The target was a DUF3088 domain-containing protein from Pseudomonadota, and the binder was a nanobody.

Target sequence: MKNTLYLLKMGFSDLNYPGSLFLCPDCTLLEGVLATNPELRESTDVVYVDFDKPRKLLVDLIGEENQSLPVLVFADGQNFINDVDGILAEFAMTNGCPAKHP

Starting nanobody sequence: QVQLQESGGGLVQAGGSLRLSCAASGSDVGINYMTWYRQAPGKQREWVATMLLDGGAAYASSVEGRFTLSRDNAKNTVYLQMNSLKPEDTAVYYCNLREEDVRYWGQGTQVTVSS

This is the structural model for those sequences.
């Protein structure tokens, strides 16, 4: 069983800023970590989530109050991390992935 | 054998404080990731905070500014200082130690915050 990393789908629209496409900086950082760490990539399922709420995939898993991205859901189905710094800490311990430069 | 024992939970009024402890045996808290999770009734365990290897900490946005991690290597214990508690903080709090690919969990300590 694999952990699942939920990311905002890049190139999303936001009705508050019409005419532009966006990326989530935290999600993009994790894409970079995955791209440079093949063992982590192989051991992790990645699911892309659309920008608009409700984000039903997250709501069904971890509740309506936990719709921000990125989210790492553990394979045990019991635990999640809903903060990029917590996810980086987990990846550092699990796969020796680098920390953010200060 | 790695064992974790949480303590320090209890009933507290909103706005109050508690300090949770996680005493470890069989593994060193100073060289392993130490993480707090919490589980409210009917929900999955939510990440709360991780002690980073460089001695700093990462916090969930819902607790940042109110909760503080610390470590006492001589007692092989990590602490979660919880201030400005809210009813939404009511949960069983679990300590986790990650040693390589193995997670060790404590039994949990109940925190109940009344309004």
């Amino acid at each position: 069983m694999k952990n699942t990393l939920y990311l905002l789908k890049m190139g999303f629209s936001d009705l508050n800023y019409p005419g532009s496409l966006f990326l989530c900086p935290d999600c993009t950082l994790l894409e970079g970590v995955l791209a440079t760490n093949p063992e982590l990539r192989e051991s992790t399922d990645v699911v892309y989530v659309d920008f608009d709420k409700p984000r039903k995939l997250l709501v069904d898993l971890i509740g309506e109050e936990n719709q921000s991205l990125p989210v790492l859901v553990f394979a045990d189905g019991q635990n999640f991390i809903n903060d990029v710094d917590g996810i980086l800490a987990e990846f550092a311990m699990t796969n020796g992935c680098p920390a953010k430069h200060p | 054998q790695v064992q974790l024992q949480e303590s320090g939970g209890g009933l507290v009024q909103a706005g109050g404080s508690l300090r949770l402890s996680c005493a470890a045996s069989g593994s060193d808290v100073g060289i392993n990731y130490m993480t707090w999770y919490r589980q409210a009734p009917g929900k999955q365990r939510e990440w709360v905070a991780t002690m980073l290897l460089d001695g700093g900490a990462a916090y969930a946005s819902s607790v940042e500014g109110r909760f503080t991690l610390s470590r006492d290597n001589a007692k092989n214990t990590v602490y979660l200082q919880m201030n400005s508690l809210k009813p939404e903080d009511t949960a069983v709090y679990y300590c986790n130690l990650r040693e390589e690919d193995v997670r060790y969990w404590g039994q949990g300590t109940q925190v109940t915050v009344s309004s």

Every structure described here, and every gain, loss or lack of change, was estimated by computation and not measured in the laboratory.

The first trial placed phenylalanine in place of Tyr33, with residues numbered sequentially along each chain shown. Tyr33 sits in CDR1 of the nanobody, where its ring packed against Met93 on a helix of the target. The template, meaning the best design so far, was at this point the starting nanobody. The mutation was expected to make little difference, and the template was kept. Phe33 still packed against Met93. The two side chains differ only by a hydroxyl group, so that group probably contributed little here.

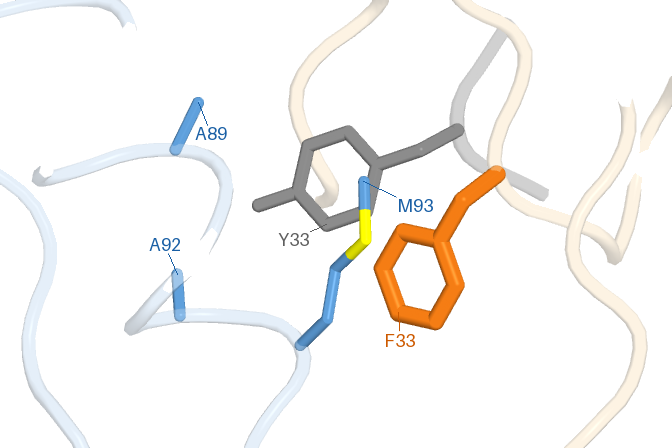
Close-up of phenylalanine in place of Tyr33, with the old side chain in gray, the new one in orange and target residues Ala89, Ala92 and Met93 in blue. Throughout, dashed lines are the polar contacts of just the one model drawn; the text follows the consensus of the predictions, so the two can differ.

The second trial turned to CDR3, with lysine in place of Arg103. In the template, Arg103 formed a salt bridge with the target's Glu90, a helix residue. The mutation was expected to hurt binding, and Arg103 stayed. Lysine carries the same positive charge, yet its side chain could not be placed with confidence, so the salt bridge could no longer be counted on. Charge alone was apparently not enough. The broader charged group of arginine may hold a carboxylate more dependably than lysine's single amine.

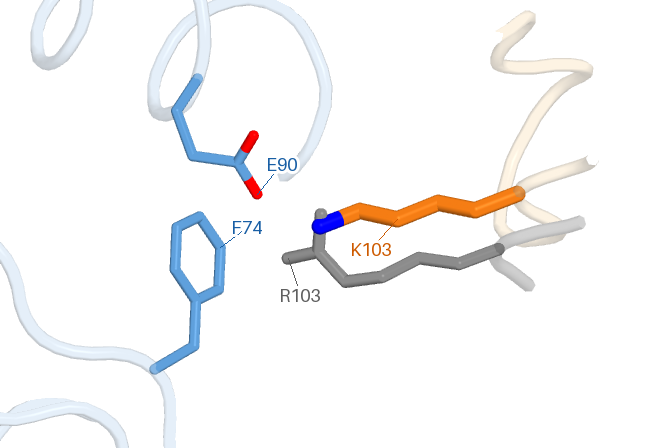
Close-up of lysine in place of Arg103, with target residues Phe74 and Glu90.

In the third trial, arginine was tested in place of Tyr33, the CDR1 residue whose ring lay against the target's Met93. This mutation was expected to hurt, so the template again went forward unchanged. The model gave no reliable position for Arg33, and the packing on Met93 could not be assumed to survive. A likely reason is that a long, charged side chain is a poor substitute for an aromatic ring beside a largely nonpolar methionine.

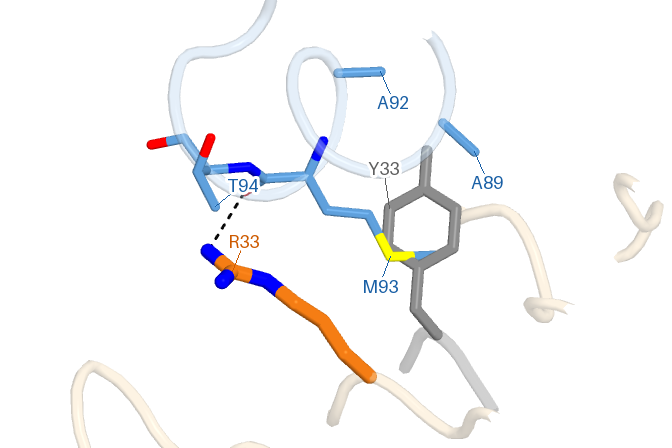
Close-up of arginine in place of Tyr33, with target residues Ala89, Ala92, Met93 and Thr94.

The fourth trial introduced glutamate in place of Thr35, also in CDR1. Thr35 had made no lasting contact with the target. The mutation was expected to help by a large margin, and the design carrying Glu35 became the new template. Its contacts do not explain why. Glu35 lay close to the target's Glu90, and two negative charges would normally repel each other. Elsewhere, the nanobody's Arg45 gained a hydrogen bond to Asn79 and its Thr50 now packed on Met93, while Lys43 lost a salt bridge with Glu65 and Gln44 lost a hydrogen bond to the backbone of Leu61. The size of the predicted gain is therefore better taken as an observation than as a rule about charge.

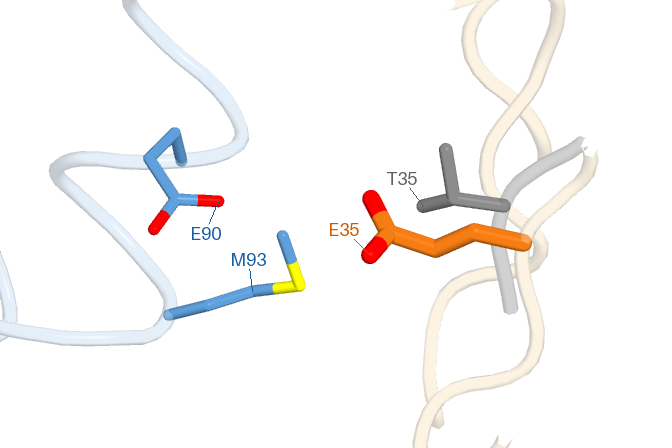
Close-up of glutamate in place of Thr35, with target residues Glu90 and Met93.

The fifth trial placed asparagine in place of Thr50 in CDR2. In the new template, Thr50 packed against the target's Met93. The mutation was expected to hurt severely, and threonine was retained. Asn50 made only fleeting contact with Gly86, Ala89 and Met93, and the nanobody's Arg98 also lost its packing on Met93. The Lys43 salt bridge with Glu65 and the Gln44 hydrogen bond to the backbone of Leu61 both returned, but did not rescue the design. Asparagine's polar amide probably suits the surface around Met93 less well than the methyl group of threonine.

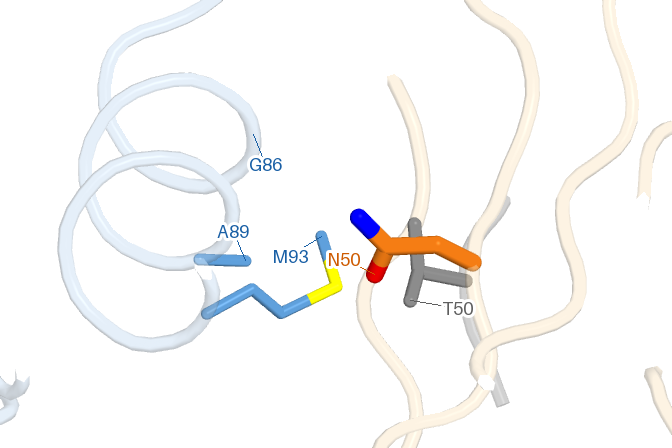
Close-up of asparagine in place of Thr50, with target residues Gly86, Ala89 and Met93.

The sixth trial put glutamate in place of Tyr33, which was still packed on Met93 of the target. No clear change in binding was expected, and the template was left as it was. Glu33 kept a packing contact with Met93, although the nanobody's Thr50 lost its own. The contacts do not show why a negative charge was tolerated at a position where arginine had been expected to hurt, though the arginine had been tried before Glu35 was present.

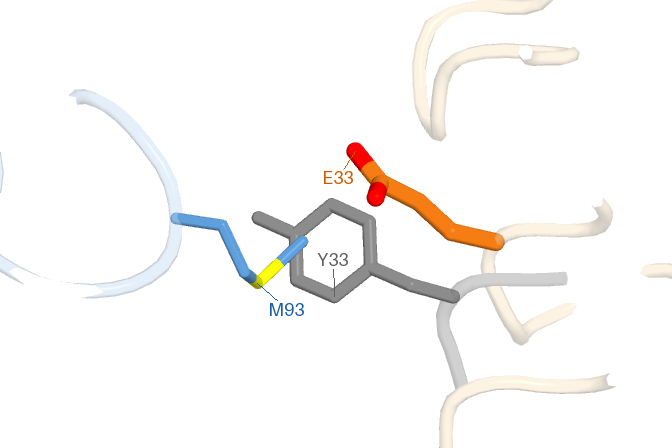
Close-up of glutamate in place of Tyr33, with target residue Met93.

The seventh trial tested asparagine in place of Arg103, the CDR3 residue in a salt bridge with the target's Glu90. It was expected to hurt binding, and arginine was kept. Asn103 made no lasting contact with the target, and Arg98 lost its packing on Met93 as well. Asparagine has no charge with which to answer Glu90, which is the simplest explanation for the predicted loss.

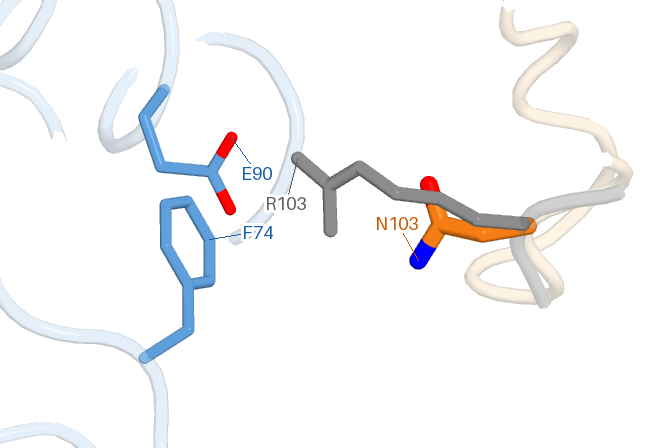
Close-up of asparagine in place of Arg103, with target residues Phe74 and Glu90.

The eighth trial placed glycine in place of Ala57 in CDR2. Ala57 had no steady contact with the target. The mutation was expected to be neutral, and the template did not change. Gly57 made no steady contact either, so removing a single methyl group here took nothing away from the modelled interface.

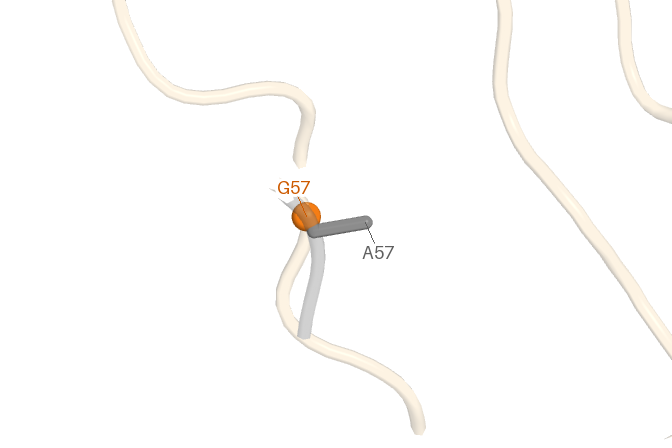
Close-up of glycine in place of Ala57, where no target residue is close enough to be drawn.

The ninth trial introduced tryptophan in place of Asp101 in CDR3, where the aspartate had only brushed against the target's Thr94. The outcome was expected to be much the same as before, and Asp101 remained. Trp101 did pack on Thr94, but the nanobody's Tyr37 lost its packing on Asn79. The new contact may have been offset by that loss, so a larger side chain brought no predicted net benefit.

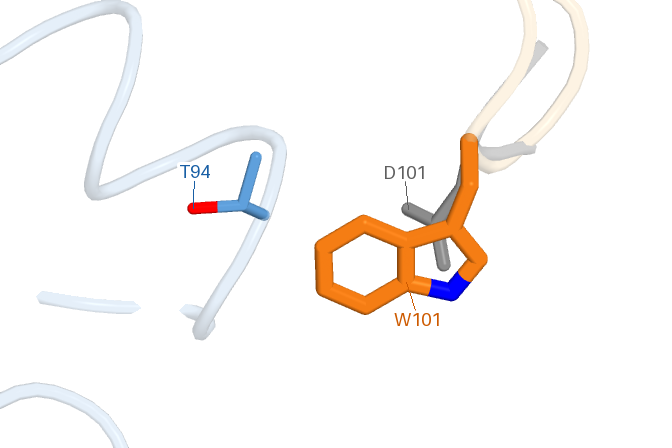
Close-up of tryptophan in place of Asp101, with target residue Thr94.

The tenth trial placed valine in place of Ala58 in CDR2. In the template, Ala58 had no lasting contact with the target. The mutation was expected to help, and the design with both Glu35 and Val58 became the template. Val58 packed against Asp85, a helix residue of the target. Valine is larger than alanine, and the extra bulk probably let it reach a surface that alanine did not hold.

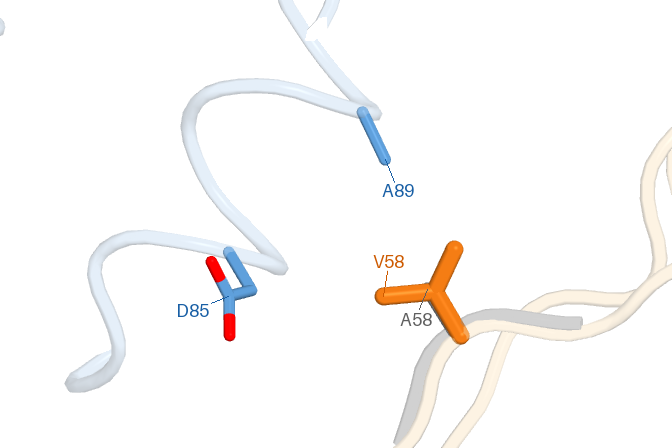
Close-up of valine in place of Ala58, with target residues Asp85 and Ala89.

The eleventh trial repeated phenylalanine in place of Tyr33, now alongside Glu35 and Val58. Tyr33 still packed on the target's Met93. Once more, no meaningful difference was expected, and tyrosine stayed in the template. Phe33 kept the packing on Met93, which again suggests that an aromatic ring serves here with or without its hydroxyl.

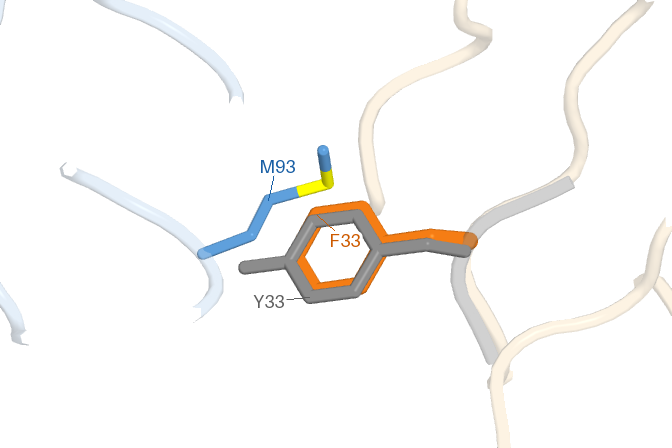
Close-up of phenylalanine in place of Tyr33 in the later template, with target residue Met93.

The twelfth trial tried leucine in place of Tyr33, exchanging the ring over Met93 for a smaller, branched nonpolar chain. It was expected to hurt, and the template was retained. Leu33 still packed on Met93, so the listed contact alone does not account for the loss. The missing aromatic ring is one possible cause, but only a tentative one.

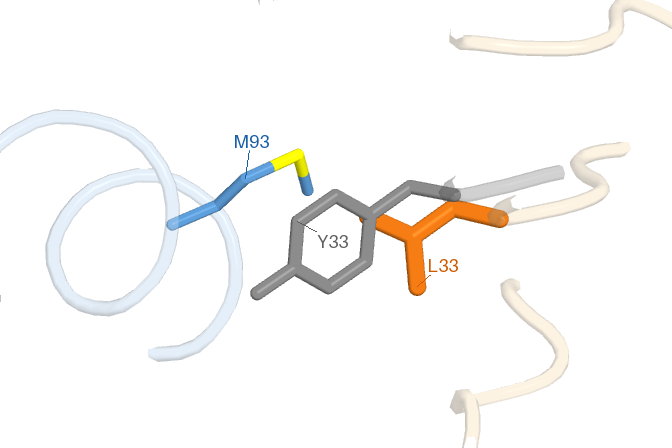
Close-up of leucine in place of Tyr33, with target residue Met93.

The thirteenth trial placed glutamate in place of Asp101, which made slight contact with the target's Thr94. Little effect was expected, and the aspartate was kept. Glu101 had no lasting contact with the target. The negative charge was preserved and only a marginal contact was lost, which fits a neutral result.

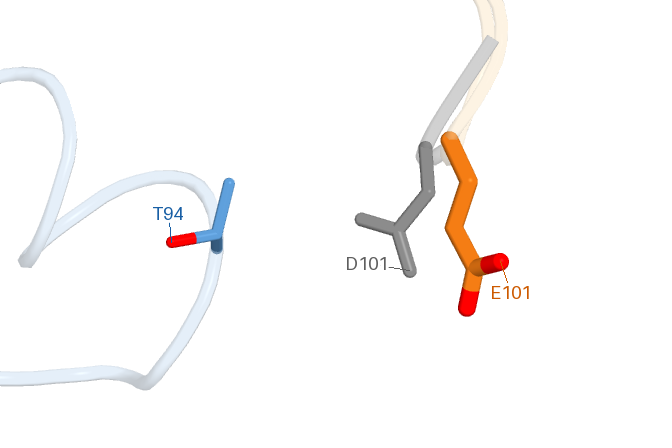
Close-up of glutamate in place of Asp101, with target residue Thr94.

The fourteenth trial tested isoleucine in place of Tyr33, again at the CDR1 position packed on Met93. The change was expected to be neutral, so Tyr33 remained. Ile33 also packed on Met93. Leucine and isoleucine are close in size and both nonpolar, and the contacts do not reveal why only leucine was expected to hurt.

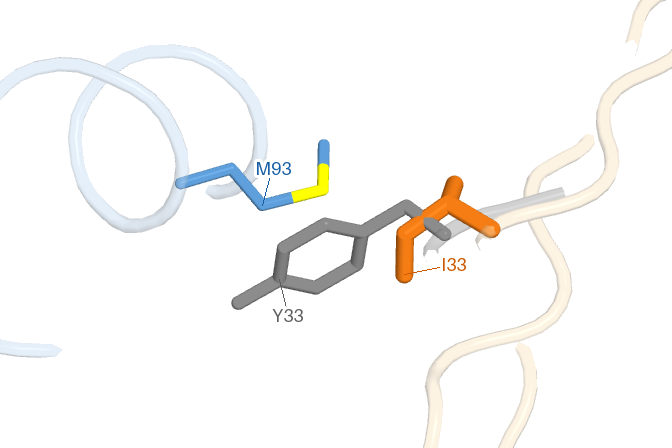
Close-up of isoleucine in place of Tyr33, with target residue Met93.

The fifteenth trial put leucine in place of Tyr59 in CDR2. Tyr59 had touched the target's Asp83 only lightly. The mutation was expected to help, and Leu59 joined Glu35 and Val58 in the template. Leu59 itself made no steady contact with the target, but the nanobody's Arg98 gained a hydrogen bond to Thr94. That bond may account for part of the predicted gain, though the contacts do not show how a change at position 59 would produce it.

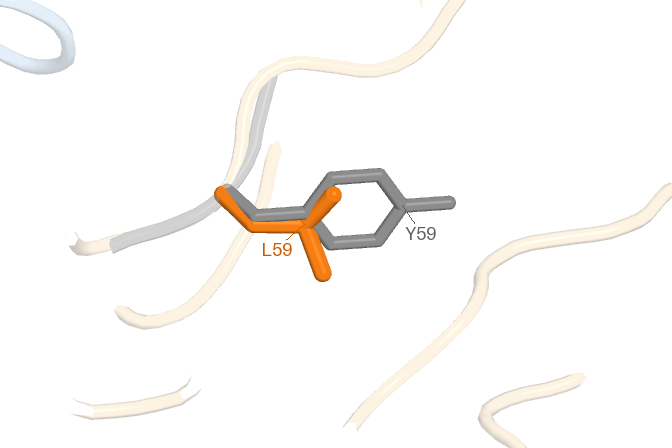
Close-up of leucine in place of Tyr59, where no target residue is close enough to be drawn.

The sixteenth trial placed phenylalanine in place of Thr50, the CDR2 residue packed on the target's Met93. It was expected to hurt, and threonine was kept. Phe50 packed on Gly86, Ala89, Glu90 and Met93, a wider set of neighbors than threonine had, while Arg98 lost its hydrogen bond to Thr94. The bulky ring may have been too large for this spot, so that added contact came at the expense of a better arrangement.

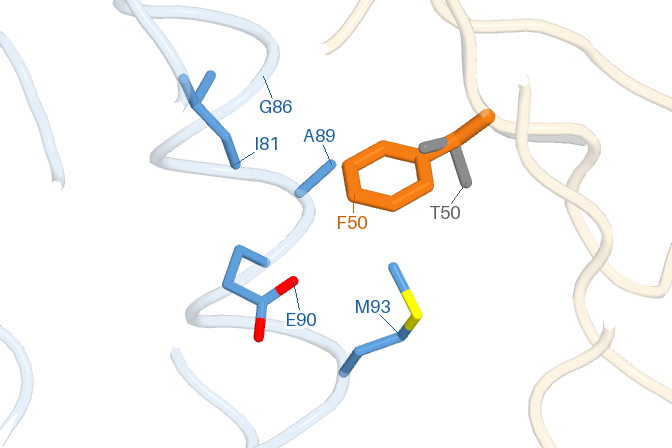
Close-up of phenylalanine in place of Thr50, with target residues Ile81, Gly86, Ala89, Glu90 and Met93.

The best design overall was therefore the template from the fifteenth trial, which carried Glu35, Val58 and Leu59 and was expected to bind far better than the starting nanobody.

Final nanobody sequence: QVQLQESGGGLVQAGGSLRLSCAASGSDVGINYMEWYRQAPGKQREWVATMLLDGGAVLASSVEGRFTLSRDNAKNTVYLQMNSLKPEDTAVYYCNLREEDVRYWGQGTQVTVSS

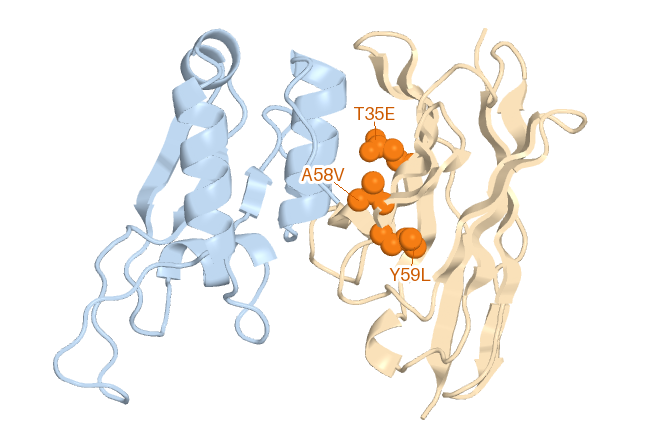
The whole final complex, with the target in pale blue, the binder in pale orange and the side chains that differ from the start shown as orange spheres.

Taken together, the predictions favored a binder that answers the target's helix at Glu90 and Met93 while holding the neighboring strand. At Glu90, arginine was preferred at position 103, since both lysine and asparagine were expected to hurt. Arg98 also formed a salt bridge with Glu90 in the final model, but it was never mutated, so its importance is inferred from contacts alone. Over Met93, position 33 accepted tyrosine, phenylalanine, isoleucine and even glutamate, whereas arginine and leucine are best avoided. Position 50 favored the small threonine over polar asparagine or bulky phenylalanine.

Valine at position 58 was favored for its packing on Asp85. Glutamate at position 35 and leucine at position 59 were also favored, but for reasons the contacts leave open. Positions 57 and 101 tolerated the changes tried and offered little to gain. Along the strand, framework residues Gln44, Arg45 and Trp47 formed hydrogen bonds around Gly77 to Phe80 in the final model. They were not tested, so keeping them is a sensible precaution, not a demonstrated need. The wider caution is that more contact did not reliably mean better predicted binding: Phe50 touched more of the target than Thr50 and was still expected to hurt.